Stepwise mutation of a minibinder against an endonuclease domain-containing protein

The target is an endonuclease domain-containing protein from Micrococcaceae.

Target sequence: MSIEELTVVADHLLRIPRPDFEGRSEPHATREDLEEMLDRHKGTPGIRKARVAVDRSRVGADSAQETRLRLALEDAALPEPLLNTVRELGSGVVRQPDLSYPEQKVAVEYDGEGHSEAAQIVRDIAREEDFARAGWLLVRISKRHMENEARPAVAKVRSALRNRGWSPN

Starting minibinder sequence: SKYEILKMLRIVFGGGPNSDKAVKKEAKEYSSESKEDKKTKEVYDIFKNKDVDNWTKKDTFKVMDVIFELAD

Predicted starting complex, target first:
């Protein structure tokens, strides 16, 4: 398995389930559990890859593509985002973007397949308007943007961050 | 075998809707092999019989044990 694949697995094990929608209420594993398994496998083939993947793993990703996007942003030396963190946008509006950069007010969302239903399109427009009214830039990442090692996705997020005053050091 | 477990891991953790159904189907094709070691057979049984959301901590540790052996 590649480091990316191992990190996708680790993120899924660490994921906090949504108790209102899911049967279980706790993650499959804690970071302590992952560290314990690394210790048990000291000296085995692949332990170095497993260590890198666990070190790159985070709590909060809700899908493999969210993990892949985060890793691509990290590989491009972009800042670490917050994952699936609740954002109060004012006037009682609350949203939870897949990734967020509160310093720059940039939110990032992965939408693998486009939506064709009128109700979903209306909800997507309202979501964008809510972010815009609060001064946030919403970056939408499609399946196509994840092609070519996610280079188009990285370019979109980099552009948004730079427009909001981020610069590499 | 190692390849079949990797295939099932990719379905479970990289898949969309119905990944549990797809992985159970895949595991049934391989779970009858008598030459696999005990750890591998136990992981096949977990994939065959349980949705990921229903894994106990013990199930998760058995799968993790094999994952870290496959990290090579």
């Amino acid at each position: 398995m590649s480091i990316e694949e191992l990190t996708v697995v680790a993120d899924h094990l660490l994921r906090i389930p949504r108790p209102d929608f899911e049967g279980r209420s706790e993650p499959h594993a804690t970071r302590e559990d992952l560290e314990e398994m690394l210790d048990r496998h000291k000296g085995t083939p692949g332990i170095r890859k497993a260590r890198v993947a666990v070190d790159r793993s985070r709590v909060g990703a809700d899908s493999a593509q969210e993990t892949r996007l985060r890793l691509a942003l990290e590989d491009a030396a972009l800042p670490e985002p917050l994952l699936n963190t609740v954002r109060e946008l004012g006037s009682g509006v609350v949203r939870q973007p897949d990734l967020s950069y509160p310093e720059q007010k940039v939110a990032v969302e992965y939408d693998g397949e486009g939506h064709s239903e009128a109700a979903q399109i209306v909800r997507d427009i309202a979501r964008e308007e809510d972010f815009a009214r609060a001064g946030w830039l919403l970056v939408r990442i499609s399946k196509r943007h994840m092609e070519n090692e996610a280079r188009p996705a990285v370019a979109k997020v980099r552009s948004a961050l730079r427009n909001r005053g981020w610069s590499p050091n | 075998s190692k390849y079949e477990i990797l295939k099932m891991l990719r379905i479970v953790f990289g898949g969309g809707p119905n990944s549990d159904k797809a992985v159970k189907k895949e595991a049934k094709e391989y779970s009858s092999e008598s030459k696999e070691d005990k750890k591998t057979k136990e992981v096949y049984d977990i994939f065959k019989n349980k949705d990921v959301d229903n894994w106990t901590k013990k199930d998760t540790f058995k799968v993790m044990d094999v994952i870290f052996e496959l990290a090579d």

Every structure below, and every judgment of stronger or weaker binding, came from a computer model's predictions and not from laboratory measurement.

Step 1. Two neighboring mutations were made in the binder's first helix, p.Leu9Ala and p.Arg10Pro. In the starting design, Leu9 lay against the target's Met1, while Arg10 formed a salt bridge with the target's Glu5. The modelled interaction got weaker, and the starting design remained the running best. The model did not settle on a reliable placement for the altered binder, so no new contacts can be described. Proline carries no charge and could not have kept the salt bridge to Glu5, which may account for part of the loss. The share due to Leu9 cannot be separated.

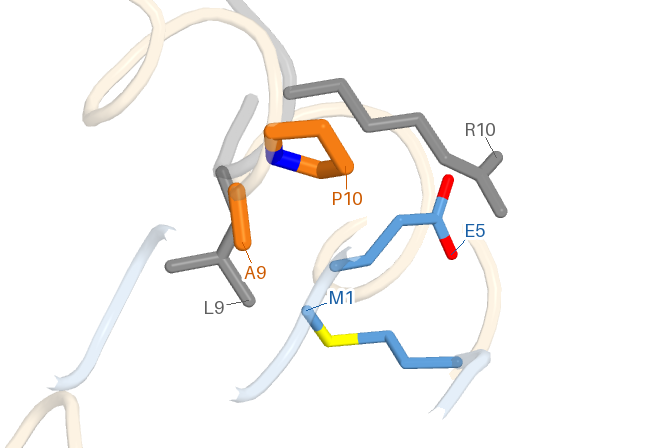
Close-up of p.Leu9Ala and p.Arg10Pro near the target's Met1 and Glu5, with the old side chains in gray, the new ones in orange and the target's residues in blue. These views use one predicted model apiece and draw its polar contacts as dashes; the discussion ignores those that don't recur across predictions.

Step 2. The mutation p.Met64Tyr changed a residue in the middle of the binder's helix 4. Met64 had rested among three nonpolar side chains of the target, Leu13, Leu34 and Met37. Tyrosine at this position was computed to be unfavorable, and the running best kept its methionine. Again the predicted placement was too uncertain for the new contacts to be read. A plausible reason is that tyrosine brings a rigid ring and a polar hydroxyl to a place where a flexible, wholly nonpolar chain had been surrounded by greasy neighbors.

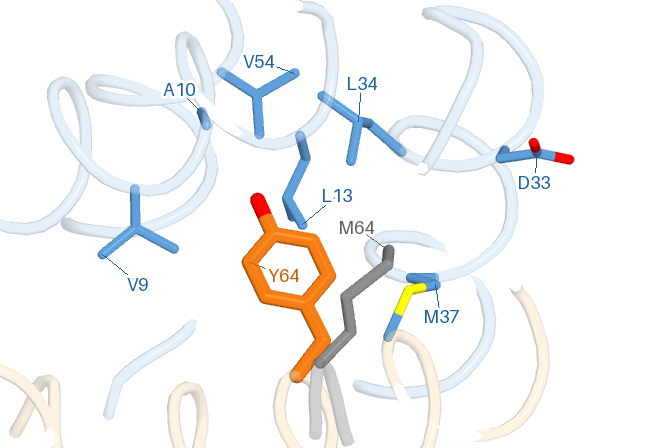
Close-up of p.Met64Tyr beside the target's Leu13, Leu34 and Met37.

Step 3. Next came p.Ile67Leu, near the end of helix 4, together with p.Asp72Glu, at the binder's last residue. Ile67 had only grazed the target's Leu6 and Val9, and Asp72 had lain against the target's Pro45. The score hardly moved, so neither mutation was carried forward. Leu67 made firmer contact with the target's Leu6, and Glu72 stayed on Pro45 while its backbone gained a hydrogen bond to the target's Lys49. The binder's unchanged Arg10 also came to lie against Glu5. Both mutations were conservative, one keeping a nonpolar chain and the other a negative charge, which may be why so little changed.

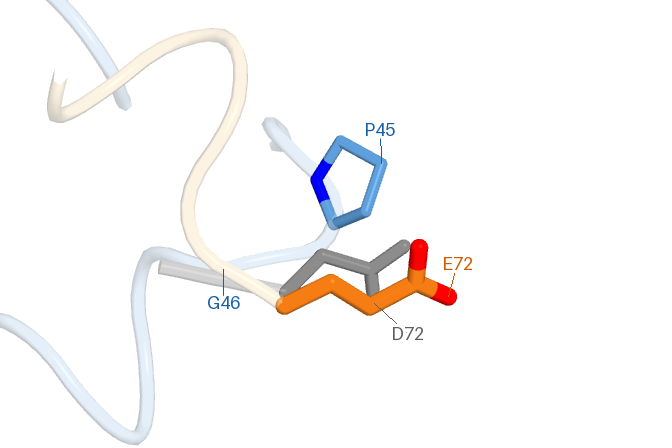
Close-up of p.Asp72Glu beside the target's Pro45 and Gly46.

Step 4. The mutations p.Gly14Leu, at the end of helix 1, and p.Glu69Asn, late in helix 4, were tried together on the same running best. Both positions were at the margin of the interface: Gly14 came only lightly near the target's Ala64, and Glu69 only lightly near its His41. By the score the pair was neither superior nor inferior, and the binder went on unchanged. Leu14 did reach the target's Glu5 and Val8, while Asn69 made slight contact with His41 and Thr44. The added contacts of Leu14 brought no visible gain, and the contacts alone do not say why.

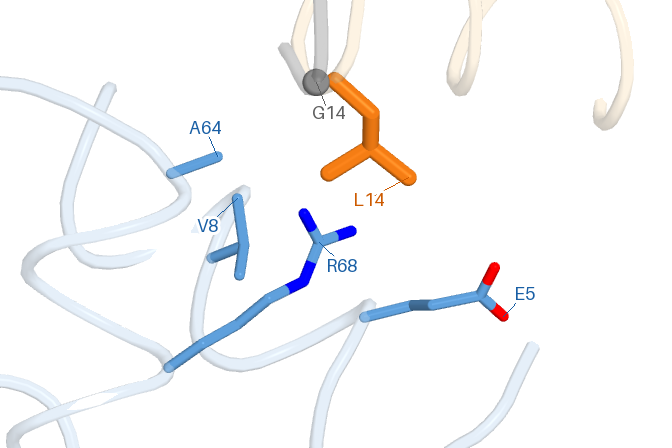
Close-up of p.Gly14Leu near the target's Glu5, Val8, Ala64 and Arg68.

Step 5. Here p.Asp53Gln, in the loop before helix 4, was paired with p.Phe68Thr, on helix 4. Asp53 had formed a salt bridge with the target's Arg24, although it also sat near the like-charged Glu22. Phe68 had covered the target's Met37, Leu38, His41 and Ala50. The pair was inferior by the score, and the running best stood. No dependable placement emerged for either new side chain. Glutamine is neutral and threonine is small and partly polar, so a lost salt bridge and a lost nonpolar contact could both have contributed; the pairing leaves their shares unknown.

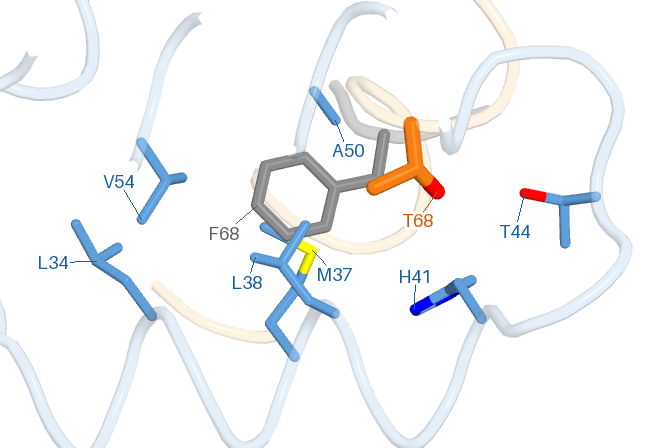
Close-up of p.Phe68Thr facing the target's Met37, Leu38, His41 and Ala50.

Step 6. This step combined p.Leu6Phe, in helix 1, with p.Val52Ile, in the loop before helix 4. The binder's Leu6 had touched the target's Met1. Val52 had lain against the target's His28, with its backbone hydrogen-bonded to the same residue. The modelled interaction got stronger, and the running best now carried Phe6 and Ile52. Phe6 still rested on Met1. Ile52 kept both links to His28 and added contact with His12, while the backbone of Asp65 gained a hydrogen bond to His41. Isoleucine's slightly larger nonpolar side chain probably allowed the extra contact, but the gain belongs to the pair.

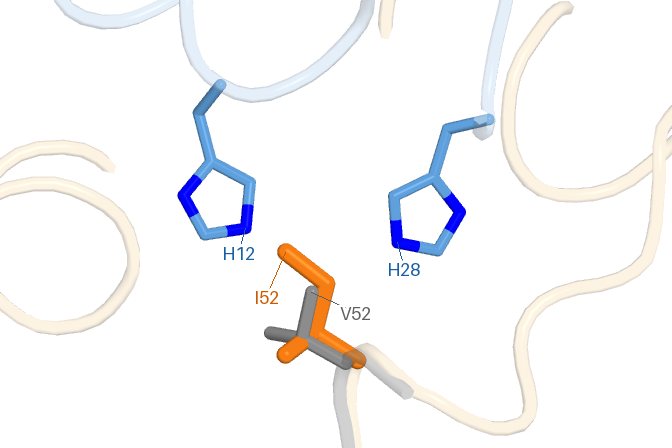
Close-up of p.Val52Ile beside the target's His12 and His28.

Step 7. On this new running best, p.Phe13Tyr in helix 1 was joined by p.Ile52Val, which restored the original loop residue. Phe13 had been in contact with the target's Val9, His12 and Leu13; Ile52 had touched His12 and His28 and held its backbone hydrogen bond to His28. Together the changes were computed to be unfavorable, so Phe13 and Ile52 were retained. Tyr13 no longer reached Leu13, and Val52 kept only the backbone hydrogen bond. Less nonpolar contact on both sides is the likely reason, though the two effects cannot be told apart.

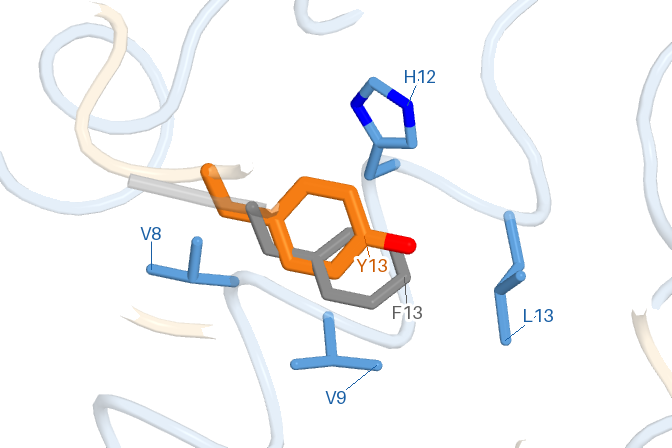
Close-up of p.Phe13Tyr near the target's Val9, His12 and Leu13.

Step 8. Two helix 4 positions were altered, with p.Lys57Thr and p.Phe68His. Lys57 had formed a salt bridge with the target's Asp33, and Phe68 had lain over Met37, Leu38, His41 and Ala50. The modelled interaction became much weaker, and the running best was left as it was. The model gave no trustworthy position for the new side chains. Threonine cannot replace lysine's positive charge, and histidine's ring is more polar than phenylalanine's, so both changes may have hurt. Neither was tested alone.

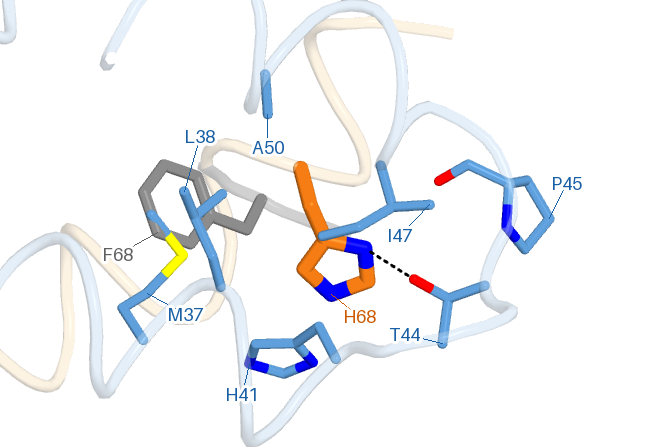
Close-up of p.Phe68His facing the target's Met37, Leu38, His41 and Ala50.

Step 9. The single mutation p.Arg10His returned to helix 1, where Arg10 both lay against the target's Glu5 and formed a salt bridge with it. Histidine proved inferior by the score, and Arg10 stayed. His10 made no lasting contact with the target. Elsewhere in the binder, Phe6 moved onto Glu5, Lys57 onto Asp33 and Phe61 onto Glu36, but Leu9 lost Met1, Phe13 lost Leu13 and Ile52 lost His12. The simplest inference is that histidine, shorter and often uncharged, could not replace arginine's salt bridge.

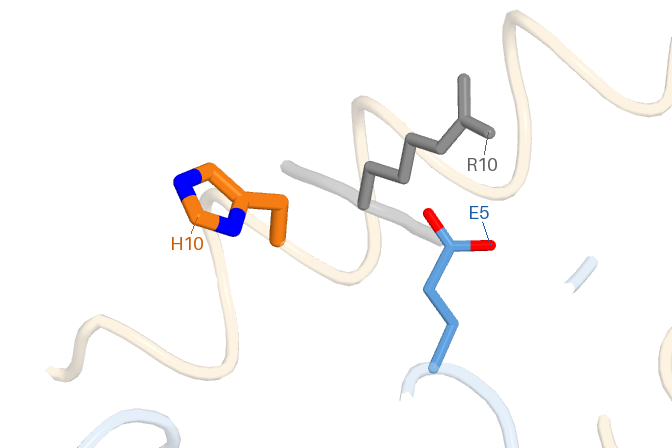
Close-up of p.Arg10His near the target's Glu5.

Step 10. The neighboring mutations p.Phe68Trp and p.Glu69Val were made in helix 4. Phe68 had covered Met37, Leu38, His41 and Ala50 of the target, whereas Glu69 had only brushed His41. The result was a weaker modelled interaction, and the running best did not change. Trp68 kept Met37, Leu38 and Ala50 and reached Val54, but gave up His41, which Val69 now touched. Met64 lost Leu34, and Asp65 lost its packing against His41 and its backbone hydrogen bond to that residue. Tryptophan's greater size may have disturbed the neighboring contacts, although Val69 could also have played a part.

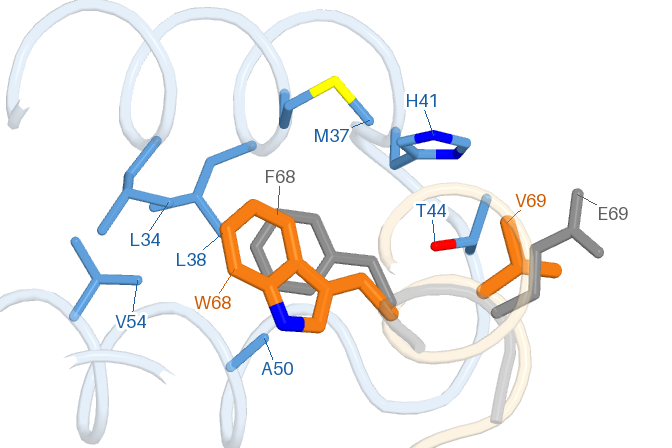
Close-up of p.Phe68Trp and p.Glu69Val near the target's Met37, Leu38, His41, Ala50 and Val54.

Step 11. This pair joined p.Leu9Tyr, in helix 1, to p.Phe68Ala, in helix 4. Leu9 had touched the target's Met1, and Phe68 had made its usual contacts with Met37, Leu38, His41 and Ala50. The pair was computed to be strongly unfavorable, and both original residues were kept. The new side chains could not be placed with any confidence. Alanine offers far less nonpolar surface than phenylalanine, which is a likely contributor, but the effect of Tyr9 remains unresolved.

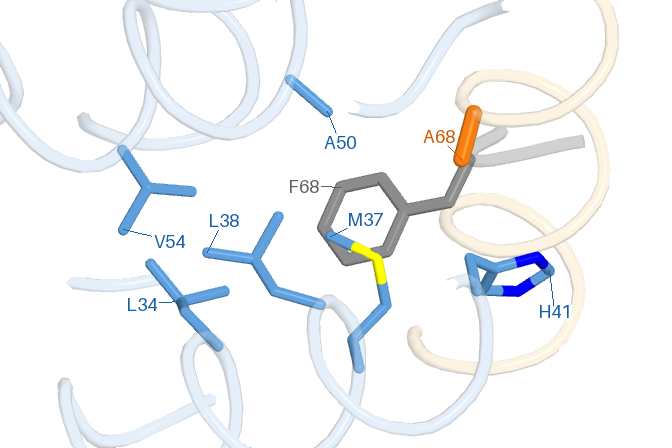
Close-up of p.Phe68Ala facing the target's Met37, Leu38, His41 and Ala50.

Step 12. The mutation p.Phe13Trp tested a larger aromatic residue in helix 1, where Phe13 had touched the target's Val9, His12 and Leu13. Tryptophan was inferior by the score, and Phe13 was kept. Trp13 held Val9 and His12 and gained Val8, but lost Leu13. Phe6 gained contact with Glu5 and Val9, and Ile67 with Val9. Against this, Leu9 lost Met1, and the backbone hydrogen bonds of Ile52 to His28 and of Asp65 to His41 disappeared. The larger ring probably fitted only at the cost of contacts elsewhere.

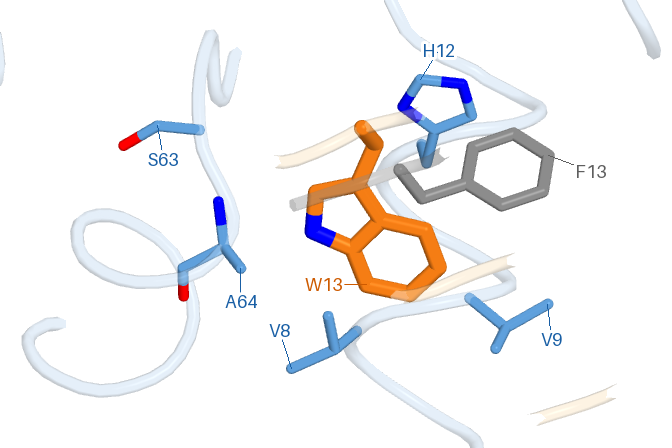
Close-up of p.Phe13Trp near the target's Val8, Val9 and His12, with the old binder laid onto the new pose.

Step 13. In p.Asp65Phe, a charged residue of helix 4 was exchanged for an aromatic one. Asp65 had lain against the target's Met37 and His41, with hydrogen bonds to His41 from both its side chain and its backbone. The modelled interaction got weaker, and the running best retained Asp65. Phe65 still touched Met37 and His41, but both hydrogen bonds were gone. Ile52 also lost His12, Phe68 lost His41, and the backbone of Asp72 lost its hydrogen bond to Lys49. Because phenylalanine's side chain cannot form the polar link that aspartate had made, its packing alone was probably a poor exchange.

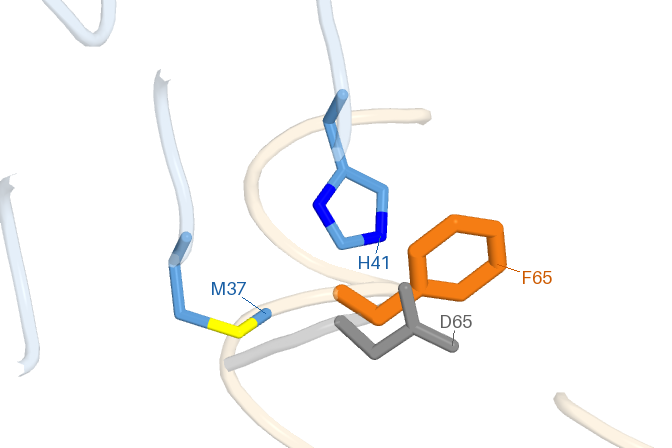
Close-up of p.Asp65Phe beside the target's Met37 and His41.

Step 14. The mutation p.Phe6Leu, which restored the original residue in helix 1, was combined with p.Phe68Leu in helix 4. Phe6 had rested on the target's Met1, and Phe68 on Met37, Leu38, His41 and Ala50. The prediction was essentially level with the running best, which was not replaced. Leu6 still touched Met1, while Leu68 held only Met37 and His41. Leu9 lost Met1, and the backbone hydrogen bonds of Asp65 to His41 and Asp72 to Lys49 were lost. Leucine is still a sizeable nonpolar residue, which may explain why the pair was tolerated despite fewer contacts.

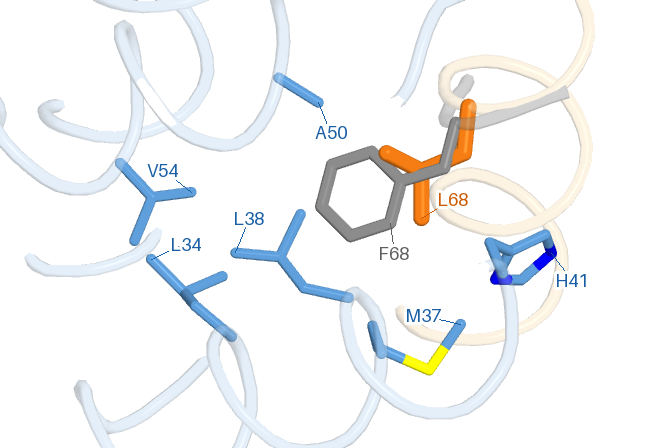
Close-up of p.Phe68Leu facing the target's Met37, Leu38, His41 and Ala50.

Step 15. The mutation p.Tyr3Asn, near the start of helix 1, was paired with p.Ala71Val, in the tail after helix 4. Tyr3 had no lasting contact with the target, and Ala71 had touched only the target's Gly46. The modelled interaction became much stronger, and Asn3 and Val71 entered the running best. Asn3 still made no lasting contact. Val71 lay against the target's Leu6, Gly46 and Lys49, and its backbone formed a hydrogen bond with that of Gly46. The contacts point to valine's larger nonpolar side chain as the likelier source of the gain, but Asn3 was never tested separately.

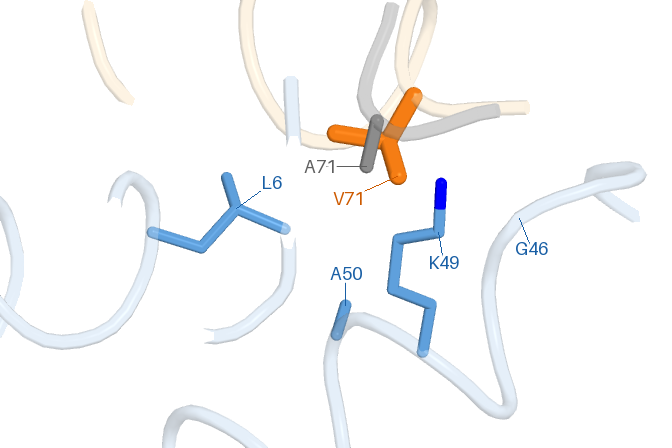
Close-up of p.Ala71Val beside the target's Leu6, Gly46 and Lys49.

Step 16. The single mutation p.Val12Leu changed a helix 1 residue that had no steady contact with the target. Leucine was superior by the score and was carried forward. It too made no steady contact with the target. The only recorded shift was at Met64, which gained the target's Ala29 and lost Leu34. These contacts do not explain the improvement; an effect within the binder itself is possible, but nothing here shows it.

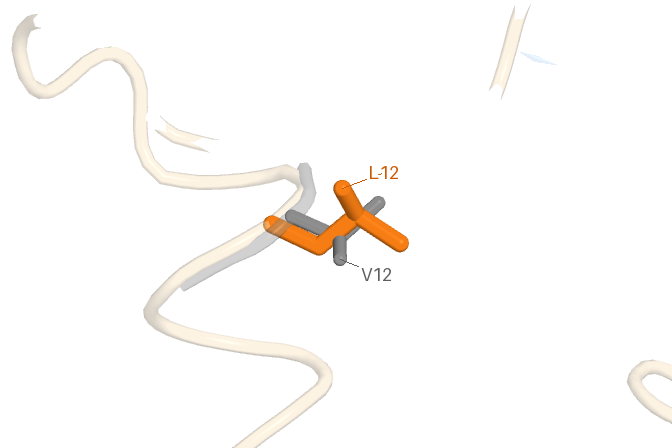
Close-up of p.Val12Leu, with no target residue close enough to be drawn.

Step 17. The mutation p.Arg10Tyr again changed the helix 1 residue that packed against the target's Glu5 and formed a salt bridge with it. The modelled interaction became much weaker, and Arg10 was kept. Tyr10 instead touched Val8 and formed a hydrogen bond to the target's Arg68. Phe6 gained Glu5 and Val9, and the side chain of Asp53 gained a hydrogen bond to the backbone of Gly23. Leu9 lost Met1, Phe13 lost Leu13 and Ile52 lost His12. Tyrosine's lack of positive charge, and so the loss of the salt bridge, is the likeliest reason.

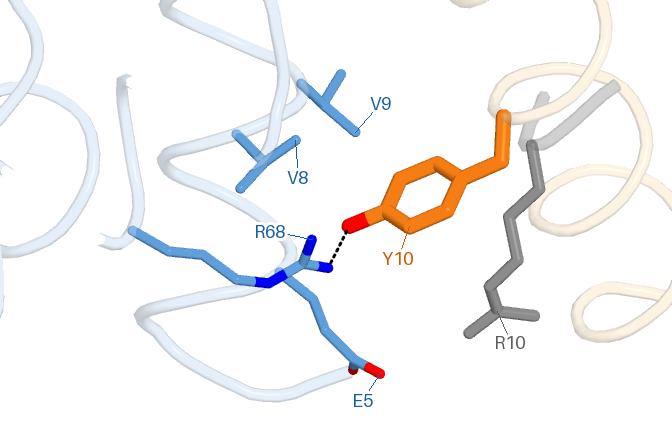
Close-up of p.Arg10Tyr near the target's Glu5, Val8 and Arg68, with the old binder laid onto the new pose.

The overall best was therefore the design reached in step 16. It differs from the start by p.Tyr3Asn, p.Leu6Phe, p.Val12Leu, p.Val52Ile and p.Ala71Val, and its predicted interaction is far stronger than that of the starting design.

Final minibinder sequence: SKNEIFKMLRILFGGGPNSDKAVKKEAKEYSSESKEDKKTKEVYDIFKNKDIDNWTKKDTFKVMDVIFELVD

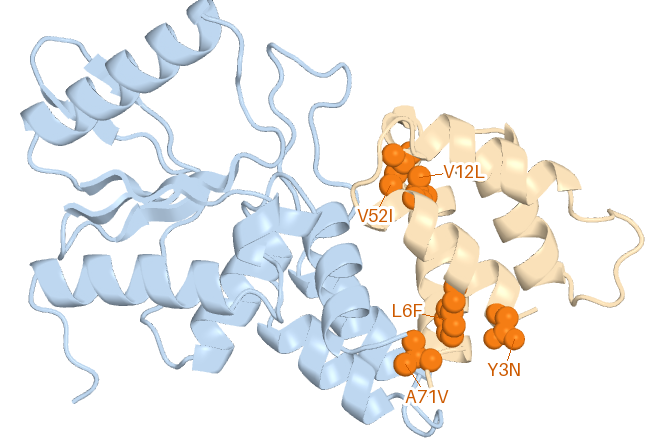
The whole final complex, with the target in pale blue, the binder in pale orange and the side chains that differ from the start shown as orange spheres.

What this target wants from a binder, as far as the predictions go, is a nonpolar core framed by well-matched charges. In helix 1, they favor phenylalanine at position 13, against the target's Val9, His12 and Leu13; tryptophan did worse alone, and tyrosine did worse in a pair. Arginine at position 10 should stay opposite the target's Glu5, since proline, histidine and tyrosine all accompanied losses, the last two as single mutations.

In helix 4, position 64 favors methionine over tyrosine. Position 68 favors a sizeable nonpolar side chain: phenylalanine was kept throughout, and leucine was tolerated in a pair. Threonine, histidine, alanine and tryptophan all appeared in weaker pairs, so their individual costs remain uncertain. Aspartate at position 65 is favored for its hydrogen bonds to the target's His41, which phenylalanine could not preserve. Lys57 opposite Asp33 and Asp53 opposite Arg24 look worth keeping, but each was changed only alongside Phe68.

At the edges, isoleucine at position 52 and valine at position 71 add nonpolar contact, and both came with gains in pairs. Phenylalanine at position 6 is less certain, because returning to leucine alongside p.Phe68Leu cost nothing clear. Leucine at position 12 is favored without a contact to explain it. The predictions advise against giving up a matched charge for a neutral side chain, or a well-placed nonpolar residue for a small or polar one, and against assuming that a larger ring or an added contact must strengthen binding.